The starting design is a nanobody that sits with all three of its CDR loops against strands and loops of the target, 5-hydroxyisourate hydrolase from Galeoidea.

Target: MSAQRLLHIQDHLKIKKNNFPDHKMSQSPLTTHILNTAQGIPAAHVTVSVVRLEDKAWREIARGVTNSDGRCPGLLTSETFVPGIYKMKFAVDEYWQSLNLASFYPYIEVVFNISDASQKYHIALLLSPFSYSTYRGS

Starting binder: QVQLVESGGGLVQAEGSLRLSCLVSGDGFNAEMIGWYRQAPGKQREFVARILLGVLLFYADSVRGRFTISKDNSKKTLYLQMGSLQPEDTAVYYCRLDDAEAYWGQGTQVTVSS

Here is the predicted structure of the unmutated complex.
């Protein structure tokens, strides 16, 4: 058992963060929330990267790791968020390995188009070892 | 905006029962997750029970079989039916809702006397 597995167990059993109000996530124009639907918990410690298509190549514009709530606060700023084609990549095999569970997906990529960068977008990922679903939340 | 108001806490004898309610105002009742957490004196806040996607129910091991989470969509109210209460269940119980943003209620005190 790894230290990551122990951290996941602690996160499941406790809500602990600085009791500051959560940052107004309206500051980040692109957010994600990863839910482990097999165990009914947020998926903590998942590496998330965001890339944008520029001149026929993907450019990484953000990278983060999900917290105990399964979120990446402050993943992007409005300064870097422009219209375009984006891809969000989730490194899920390390997550499942930390839980000592077999899984089918080494990683998951969600590709989407942003036409109005003045709006806010939320990408939910519903994750289980052999299935996933994603949708644009409100 | 979403607001959560818990009620139903109080003093109860060991082995007793109590039902908590959480009224959700605003458009958040059908959030990604909605559930209950608790914080005992001197301890960190911990997960108790939650509903994912409005239909999937999950419980902490310490309460499985004793607590039942449910909701009433017409009243926009989340419930926690607590049975076989023990002194270790003494805590402030919080309602939490997770959508694009996370929201907490102010909590309701549950005290279980021996």
């Amino acid at each position: 058992m790894s230290a990551q597995r122990l951290l996941h167990i602690q996160d499941h059993l406790k809500i602990k963060k600085n009791n500051f109000p959560d940052h107004k996530m309206s500051q980040s124009p692109l957010t994600t929330h990863i839910l482990n639907t097999a165990q009914g918990i947020p998926a903590a410690h998942v590496t998330v990267s965001v890339v944008r298509l520029e001149d026929k190549a993907w450019r990484e514009i953000a990278r983060g790791v999900t917290n105990s709530d399964g979120r990446c606060p402050g993943l992007l700023t409005s300064e870097t968020f422009v219209p375009g084609i984006y891809k969000m990549k989730f490194a899920v095999d390390e997550y499942w390995q930390s839980l000592n569970l077999a899984s089918f997906y080494p990683y998951i990529e969600v590709v989407f188009n942003i036409s109005d960068a003045s709006q806010k977008y939320h990408i939910a990922l519903l994750l289980s070892p052999f299935s996933y679903s994603t949708y644009r939340g409100s | 905006q979403v607001q959560l108001v818990e009620s139903g806490g109080g003093l109860v004898q060991a082995e007793g029962s109590l039902r908590l309610s959480c009224l959700v105002s605003g458009d958040g009742f059908n959030a990604e997750m909605i559930g209950w957490y608790r914080q005992a004196p001197g301890k960190q806040r911990e997960f108790v029970a939650r509903i994912l996607l409005g239909v999937l129910l999950f419980y902490a091991d310490s309460v499985r079989g004793r607590f039942t989470i449910s909701k009433d969509n017409s009243k926009k109210t989340l419930y926690l039916q607590m049975g076989s209460l023990q002194p270790e269940d003494t805590a402030v119980y919080y309602c939490r809702l997770d959508d694009a943003e996370a929201y907490w209620g102010q909590g309701t005190q549950v005290t279980v006397s021996s």

All structures and outcomes here are computed predictions, untested by experiment. Numbering runs sequentially along each chain, not by an antibody scheme.

In CDR1, E32 hydrogen-bonds to target H33 and H122, while M33 rests on target L35. In CDR2, R50 bonds to the backbone of target G40, and L52, L53 and F58 together cover target T37, Q39, G40 and L126. In CDR3, R96 and D98 form salt bridges with target D69 and R71, respectively. This design is the first running best.

Step 1. Is R96Q+D99N expected to increase the binder's affinity for the target?

Prediction: No; a large decrease is expected. Glutamine cannot replace R96's salt bridge to target D69. Since D99 holds target R71 through its backbone, R96Q is the likelier cause, but the variant has no reliable pose to check.

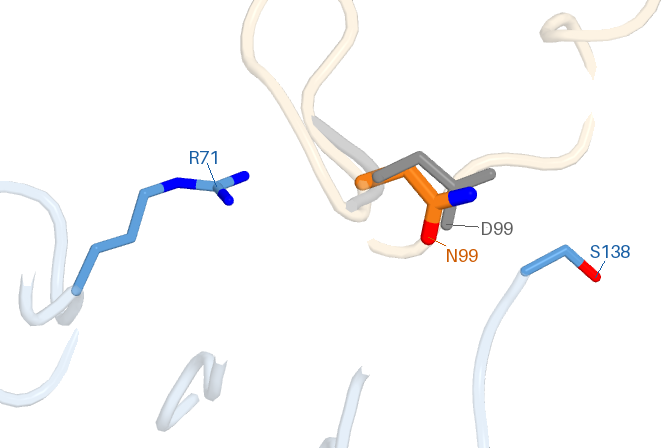
D99N overlaid on the earlier pose near target R71 and S138, with the old side chain gray, the new orange and target residues blue. Here and below, any dashes link polar atoms that lie close in one sampled model; the description keeps to bonds found in a majority of the models.

Step 2. If we introduce R96N+D98N+D99E, should we expect the binder to improve?

Prediction: No, expect a steep decline. The new pose is uncertain, but neutral asparagines cannot form the salt bridges to target D69 and R71. Position 99, a backbone contact, stays acidic.

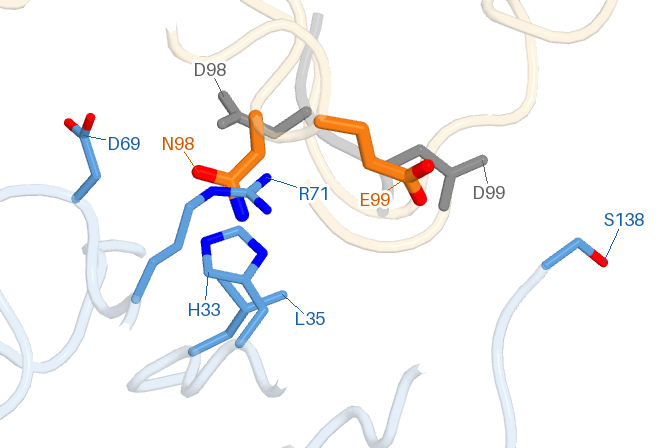
D98N+D99E overlaid on the earlier pose near target H33, D69 and R71.

Step 3. What effect does E32D+L52I+D99G have on affinity?

Prediction: Affinity increases greatly, making this the running best. The shorter D32 keeps the hydrogen bonds to target H33 and H122 and adds one to Y135. I52 retains target G40 but leaves T37, and G99 preserves the backbone bond to target R71. As the binder shifts, its L53 reaches target Y135 and its L56 covers target T37. The richer network plausibly helps, though no single edit can be credited.

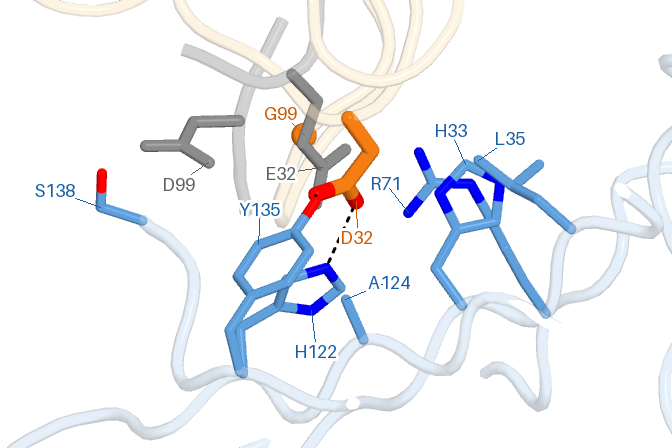
E32D+D99G with target H33, R71, H122 and Y135.

Step 4. Does R50Q+G99A disrupt the binder's association with the target?

Prediction: Yes, association is weakened. Both positions keep their bonds, to target G40 and R71. The shifted pose even adds contacts, including a hydrogen bond from Q50 to target R5, so the contacts do not explain the decline.

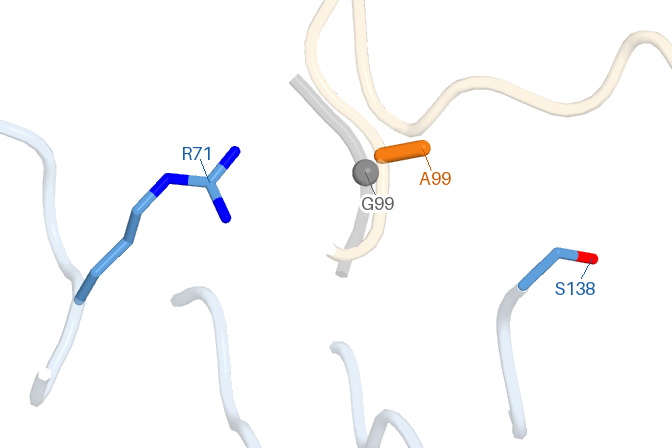
G99A beside target R71 and S138.

Step 5. Does R50I+I52K+A100P leave binding unchanged?

Prediction: No, binding falls sharply. No dependable pose emerges, and each edit is suspect. Isoleucine cannot make R50's hydrogen bond to target G40, lysine brings charge to a packing position, and proline lacks the backbone NH that A100 may need beside target R71.

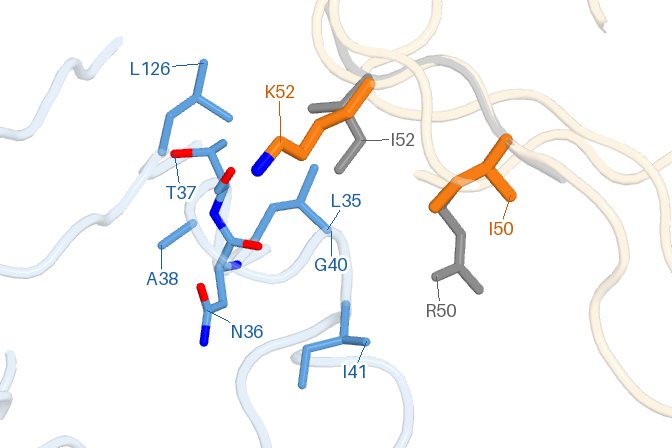
R50I+I52K overlaid on the earlier pose near target L35, T37 and G40.

Step 6. Is A100L expected to increase affinity?

Prediction: No; a decrease is expected. Like alanine, leucine touches target H122 and bonds through its backbone to target R71. The binder moves without gaining contacts, perhaps because the extra bulk fits poorly.

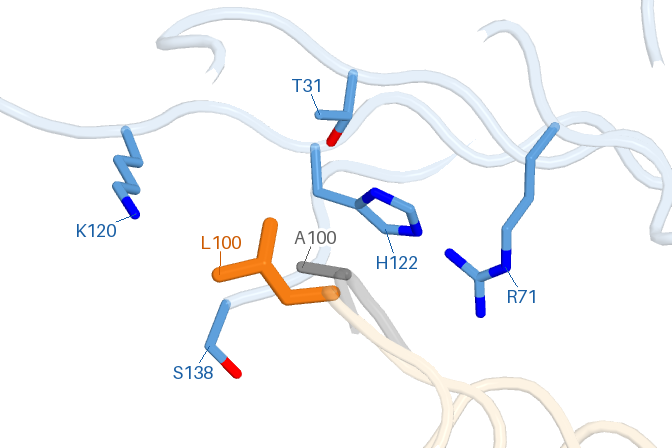
A100L among target T31, R71 and H122.

Step 7. If we introduce G28F+L56M, should the binder improve?

Prediction: Yes, improvement is expected, and this becomes the running best. M56 lies against target T37 as leucine did, and position 28 has no consistent contact before or after. The pose shifts, but the contacts reveal neither why the pair helps nor which edit matters.

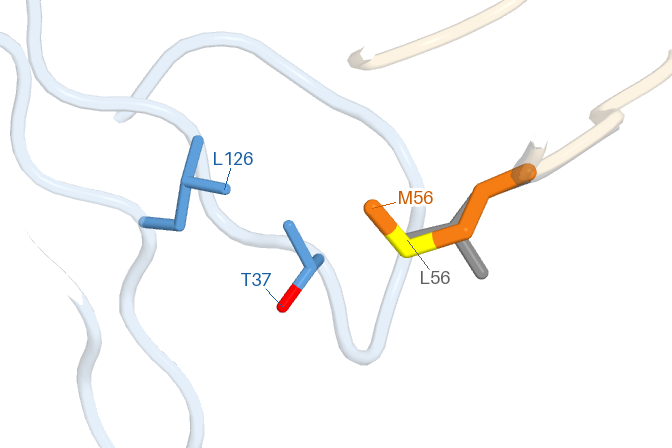
L56M beside target T37 and L126.

Step 8. How does M56Y+D98Q affect affinity?

Prediction: Affinity decreases greatly. Q98 still rests on target H33 but, being neutral, loses the salt bridge to R71. In the altered pose, the bulkier Y56 also gives up target T37. Either loss could contribute.

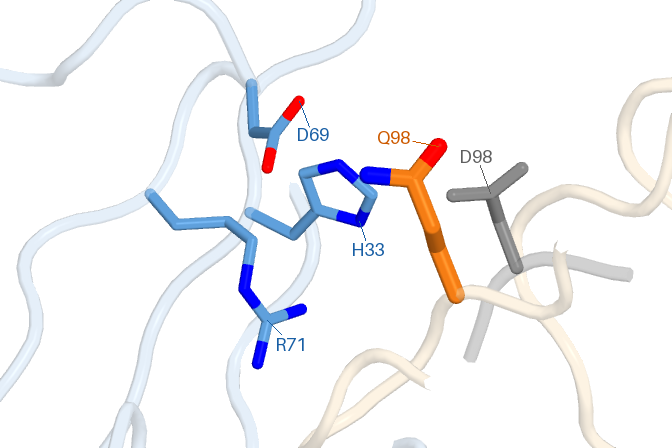
D98Q with target H33, D69 and R71.

Step 9. Does D27G+F58L+D98E disrupt association?

Prediction: Yes, severely. Glycine removes the side chain of D27, which bonds to target S138 in the running best. Leucine replaces the ring lying on target Q39 and G40, and glutamate lengthens the acid paired with target R71. Without a trustworthy pose, the cause remains open.

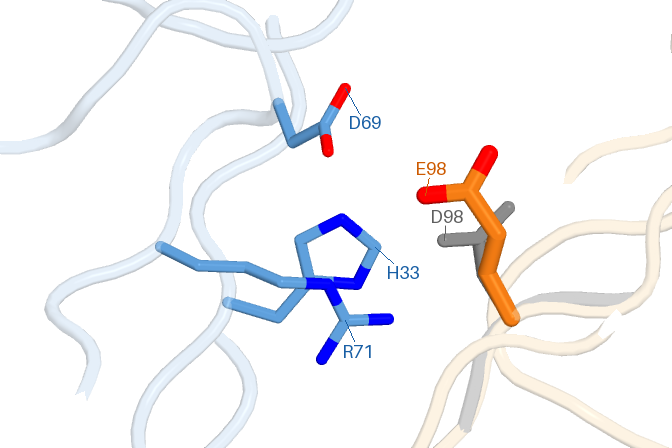
D98E overlaid on the earlier pose near target H33, D69 and R71.

Step 10. Does L53P leave binding unchanged?

Prediction: No, binding drops steeply. Proline keeps leucine's contact with target Y135 but loses L126, which binder I52 takes over. The binder shifts, and its D32 trades the hydrogen bonds to target H33, H122 and Y135 for one to the backbone of S138. A rigid residue in CDR2 thus seems to dislodge an anchor in CDR1.

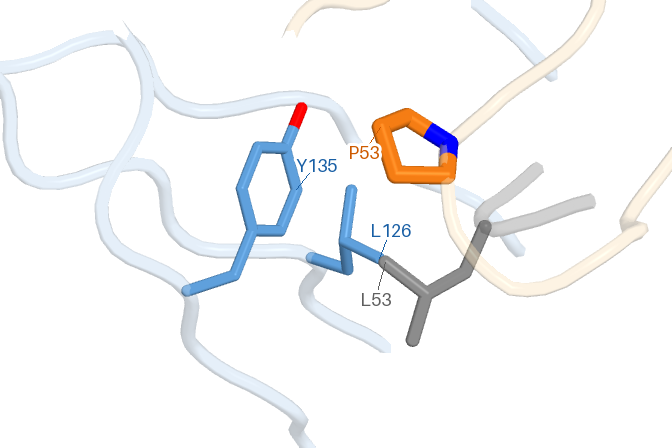
L53P beside target L126 and Y135.

Step 11. Is L53F+F58L+E101D expected to raise affinity?

Prediction: No; a large decrease is expected. The variant cannot be placed reliably. F53 may crowd target L126 and Y135, L58 offers target Q39 and G40 less surface, and D101 shortens a side chain touching target S26. F58L also appears in step 9, but is never tested alone.

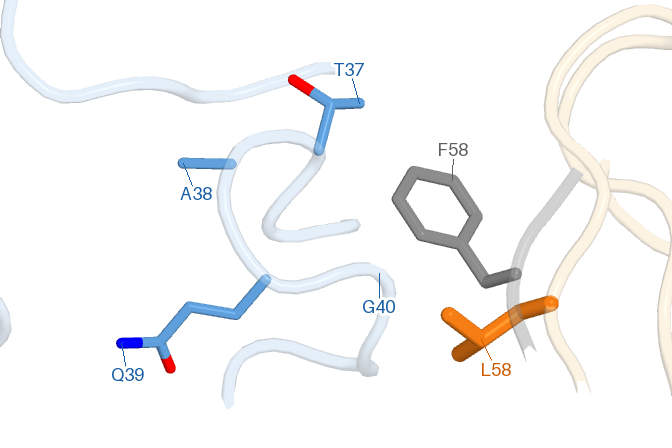
F58L with target T37, Q39 and G40.

Step 12. If we introduce G99M, should we expect an improvement?

Prediction: Yes, improvement is expected, and the edit joins the running best. Methionine keeps the backbone bond to target R71 and adds packing against target S138. That extra contact, from a long, flexible side chain where glycine had none, probably explains the gain.

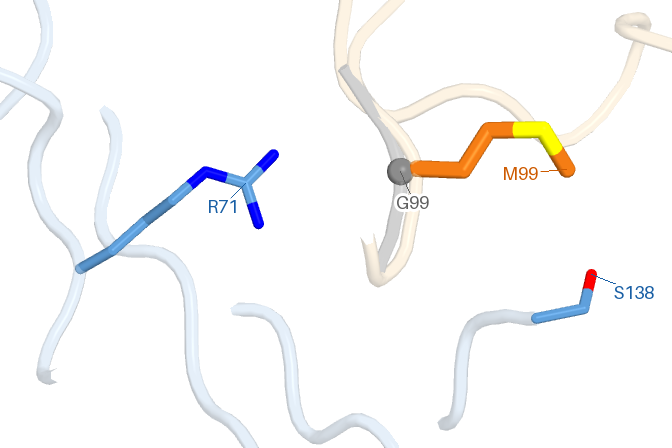
G99M beside target R71 and S138.

Step 13. What does R50F do to affinity?

Prediction: Affinity falls greatly. Phenylalanine touches target G40 but cannot hydrogen-bond to its backbone as arginine does. Binder I52 also moves from target G40 to L35. Nonpolar contact appears to be a poor substitute for this bond.

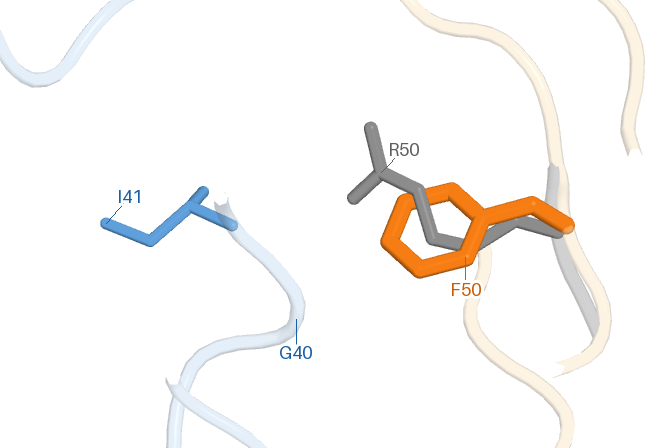
R50F near target G40 and I41, with the old binder overlaid on the new pose.

Step 14. Does D32S disrupt association?

Prediction: Yes, association is weakened. Aspartate bonds to target H33, H122 and Y135, whereas serine only grazes target H33, L35 and Y135. Binder L53 loses target Y135 too. A short hydroxyl side chain apparently cannot serve all the partners that a carboxylate does.

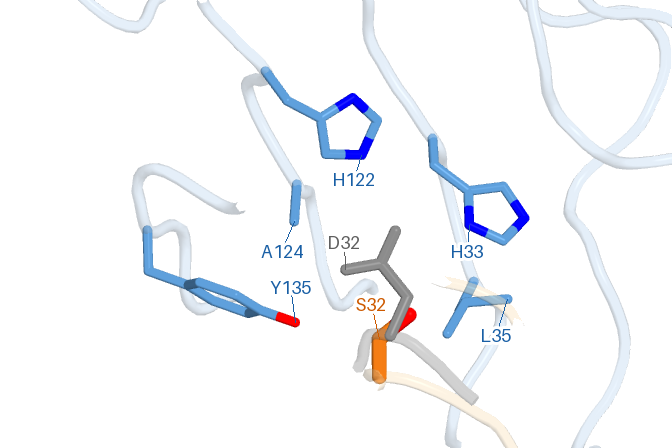
D32S among target H33, H122 and Y135.

Step 15. Does D32L+I52L+R96K leave binding unchanged?

Prediction: No, binding goes far down. L32 lies against target L35 and Y135 without aspartate's hydrogen bonds, L52 swaps target G40 for T37, and K96 keeps the salt bridge to target D69. Binder L53 and M56 lose contacts as the pose moves. Step 14 makes D32L a likely contributor.

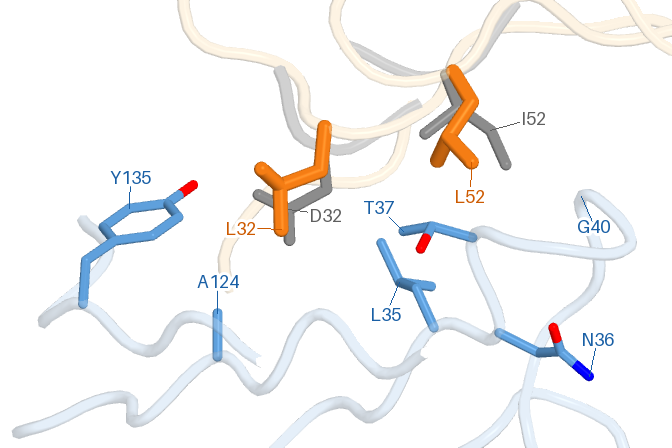
D32L+I52L near target L35, T37, G40 and Y135, with the old binder overlaid on the new pose.

Step 16. Is I52A+D98I expected to increase affinity?

Prediction: No; a large decrease is expected. The pose is unresolved, but alanine offers target G40 less surface, and isoleucine cannot pair with the charge of target R71.

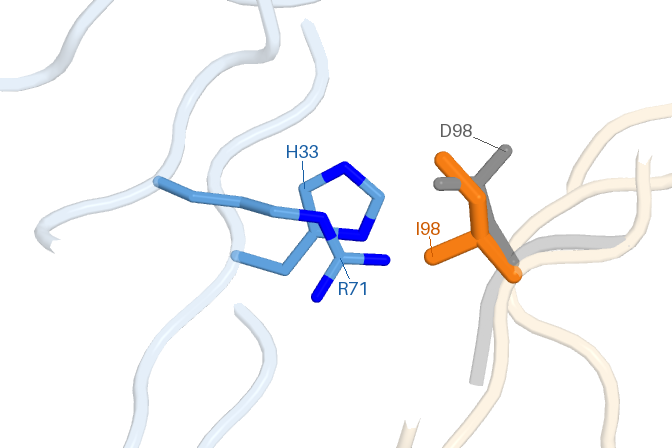
D98I overlaid on the earlier pose near target H33 and R71.

Step 17. Should we expect R50S+I52V+F58Y to improve the binder?

Prediction: No, expect a steep decline. Y58 keeps the ring's packing and adds a hydrogen bond to the backbone of target T37. However, S50 loses target G40, V52 only brushes the surface, and binder M33 slips off target L35. These losses seem to outweigh the new bond.

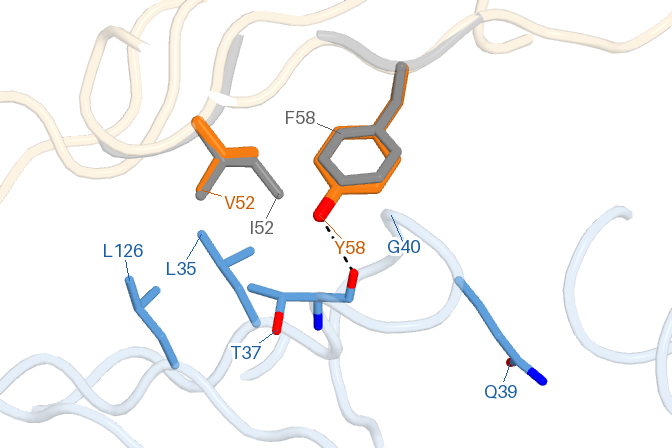
I52V+F58Y near target L35, T37, Q39 and G40, with the old binder overlaid on the new pose.

Step 18. What is the effect of M33L+R50G+I52L on affinity?

Prediction: Affinity decreases greatly. Glycine removes the side chain that bonds to target G40, while the leucines reshape residues resting on target L35 and G40. No credible pose is available, though step 13 casts suspicion on R50G.

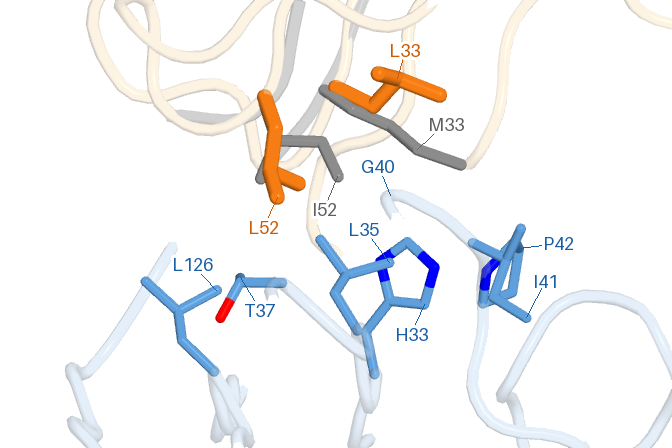
M33L+I52L overlaid on the earlier pose near target L35, T37 and G40.

The overall best is the design from step 12. It carries G28F+E32D+L52I+L56M+D99M relative to the start and is predicted to bind far better, with a confidently modelled interface.

Final binder: QVQLVESGGGLVQAEGSLRLSCLVSGDFFNADMIGWYRQAPGKQREFVARIILGVMLFYADSVRGRFTISKDNSKKTLYLQMGSLQPEDTAVYYCRLDMAEAYWGQGTQVTVSS

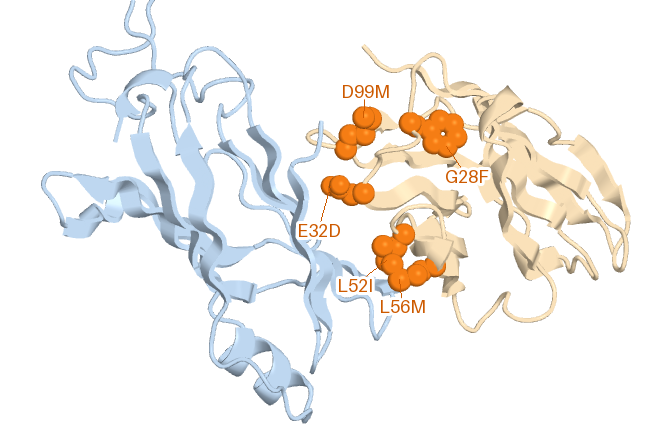
The final complex, with the target pale blue, the binder pale orange and side chains that differ from the start as orange spheres.

For this target, the predictions favor a set of polar anchors on the binder: a short acid at 32 for target H33, H122 and Y135, arginine at 50 for the backbone of target G40, and a positive charge at 96 with aspartate at 98 for target D69 and R71. The evidence for 96 and 98 comes only from combined edits.

Around these anchors, they favor hydrophobic packing: M33 on target L35, I52 and an aromatic F58 over target G40, L53 on target L126 and Y135, M56 on target T37, and M99 on target S138. They argue against proline at binder position 53, a bulky residue such as leucine at 100, and replacing the anchors with small or nonpolar side chains, even when new packing appears in exchange.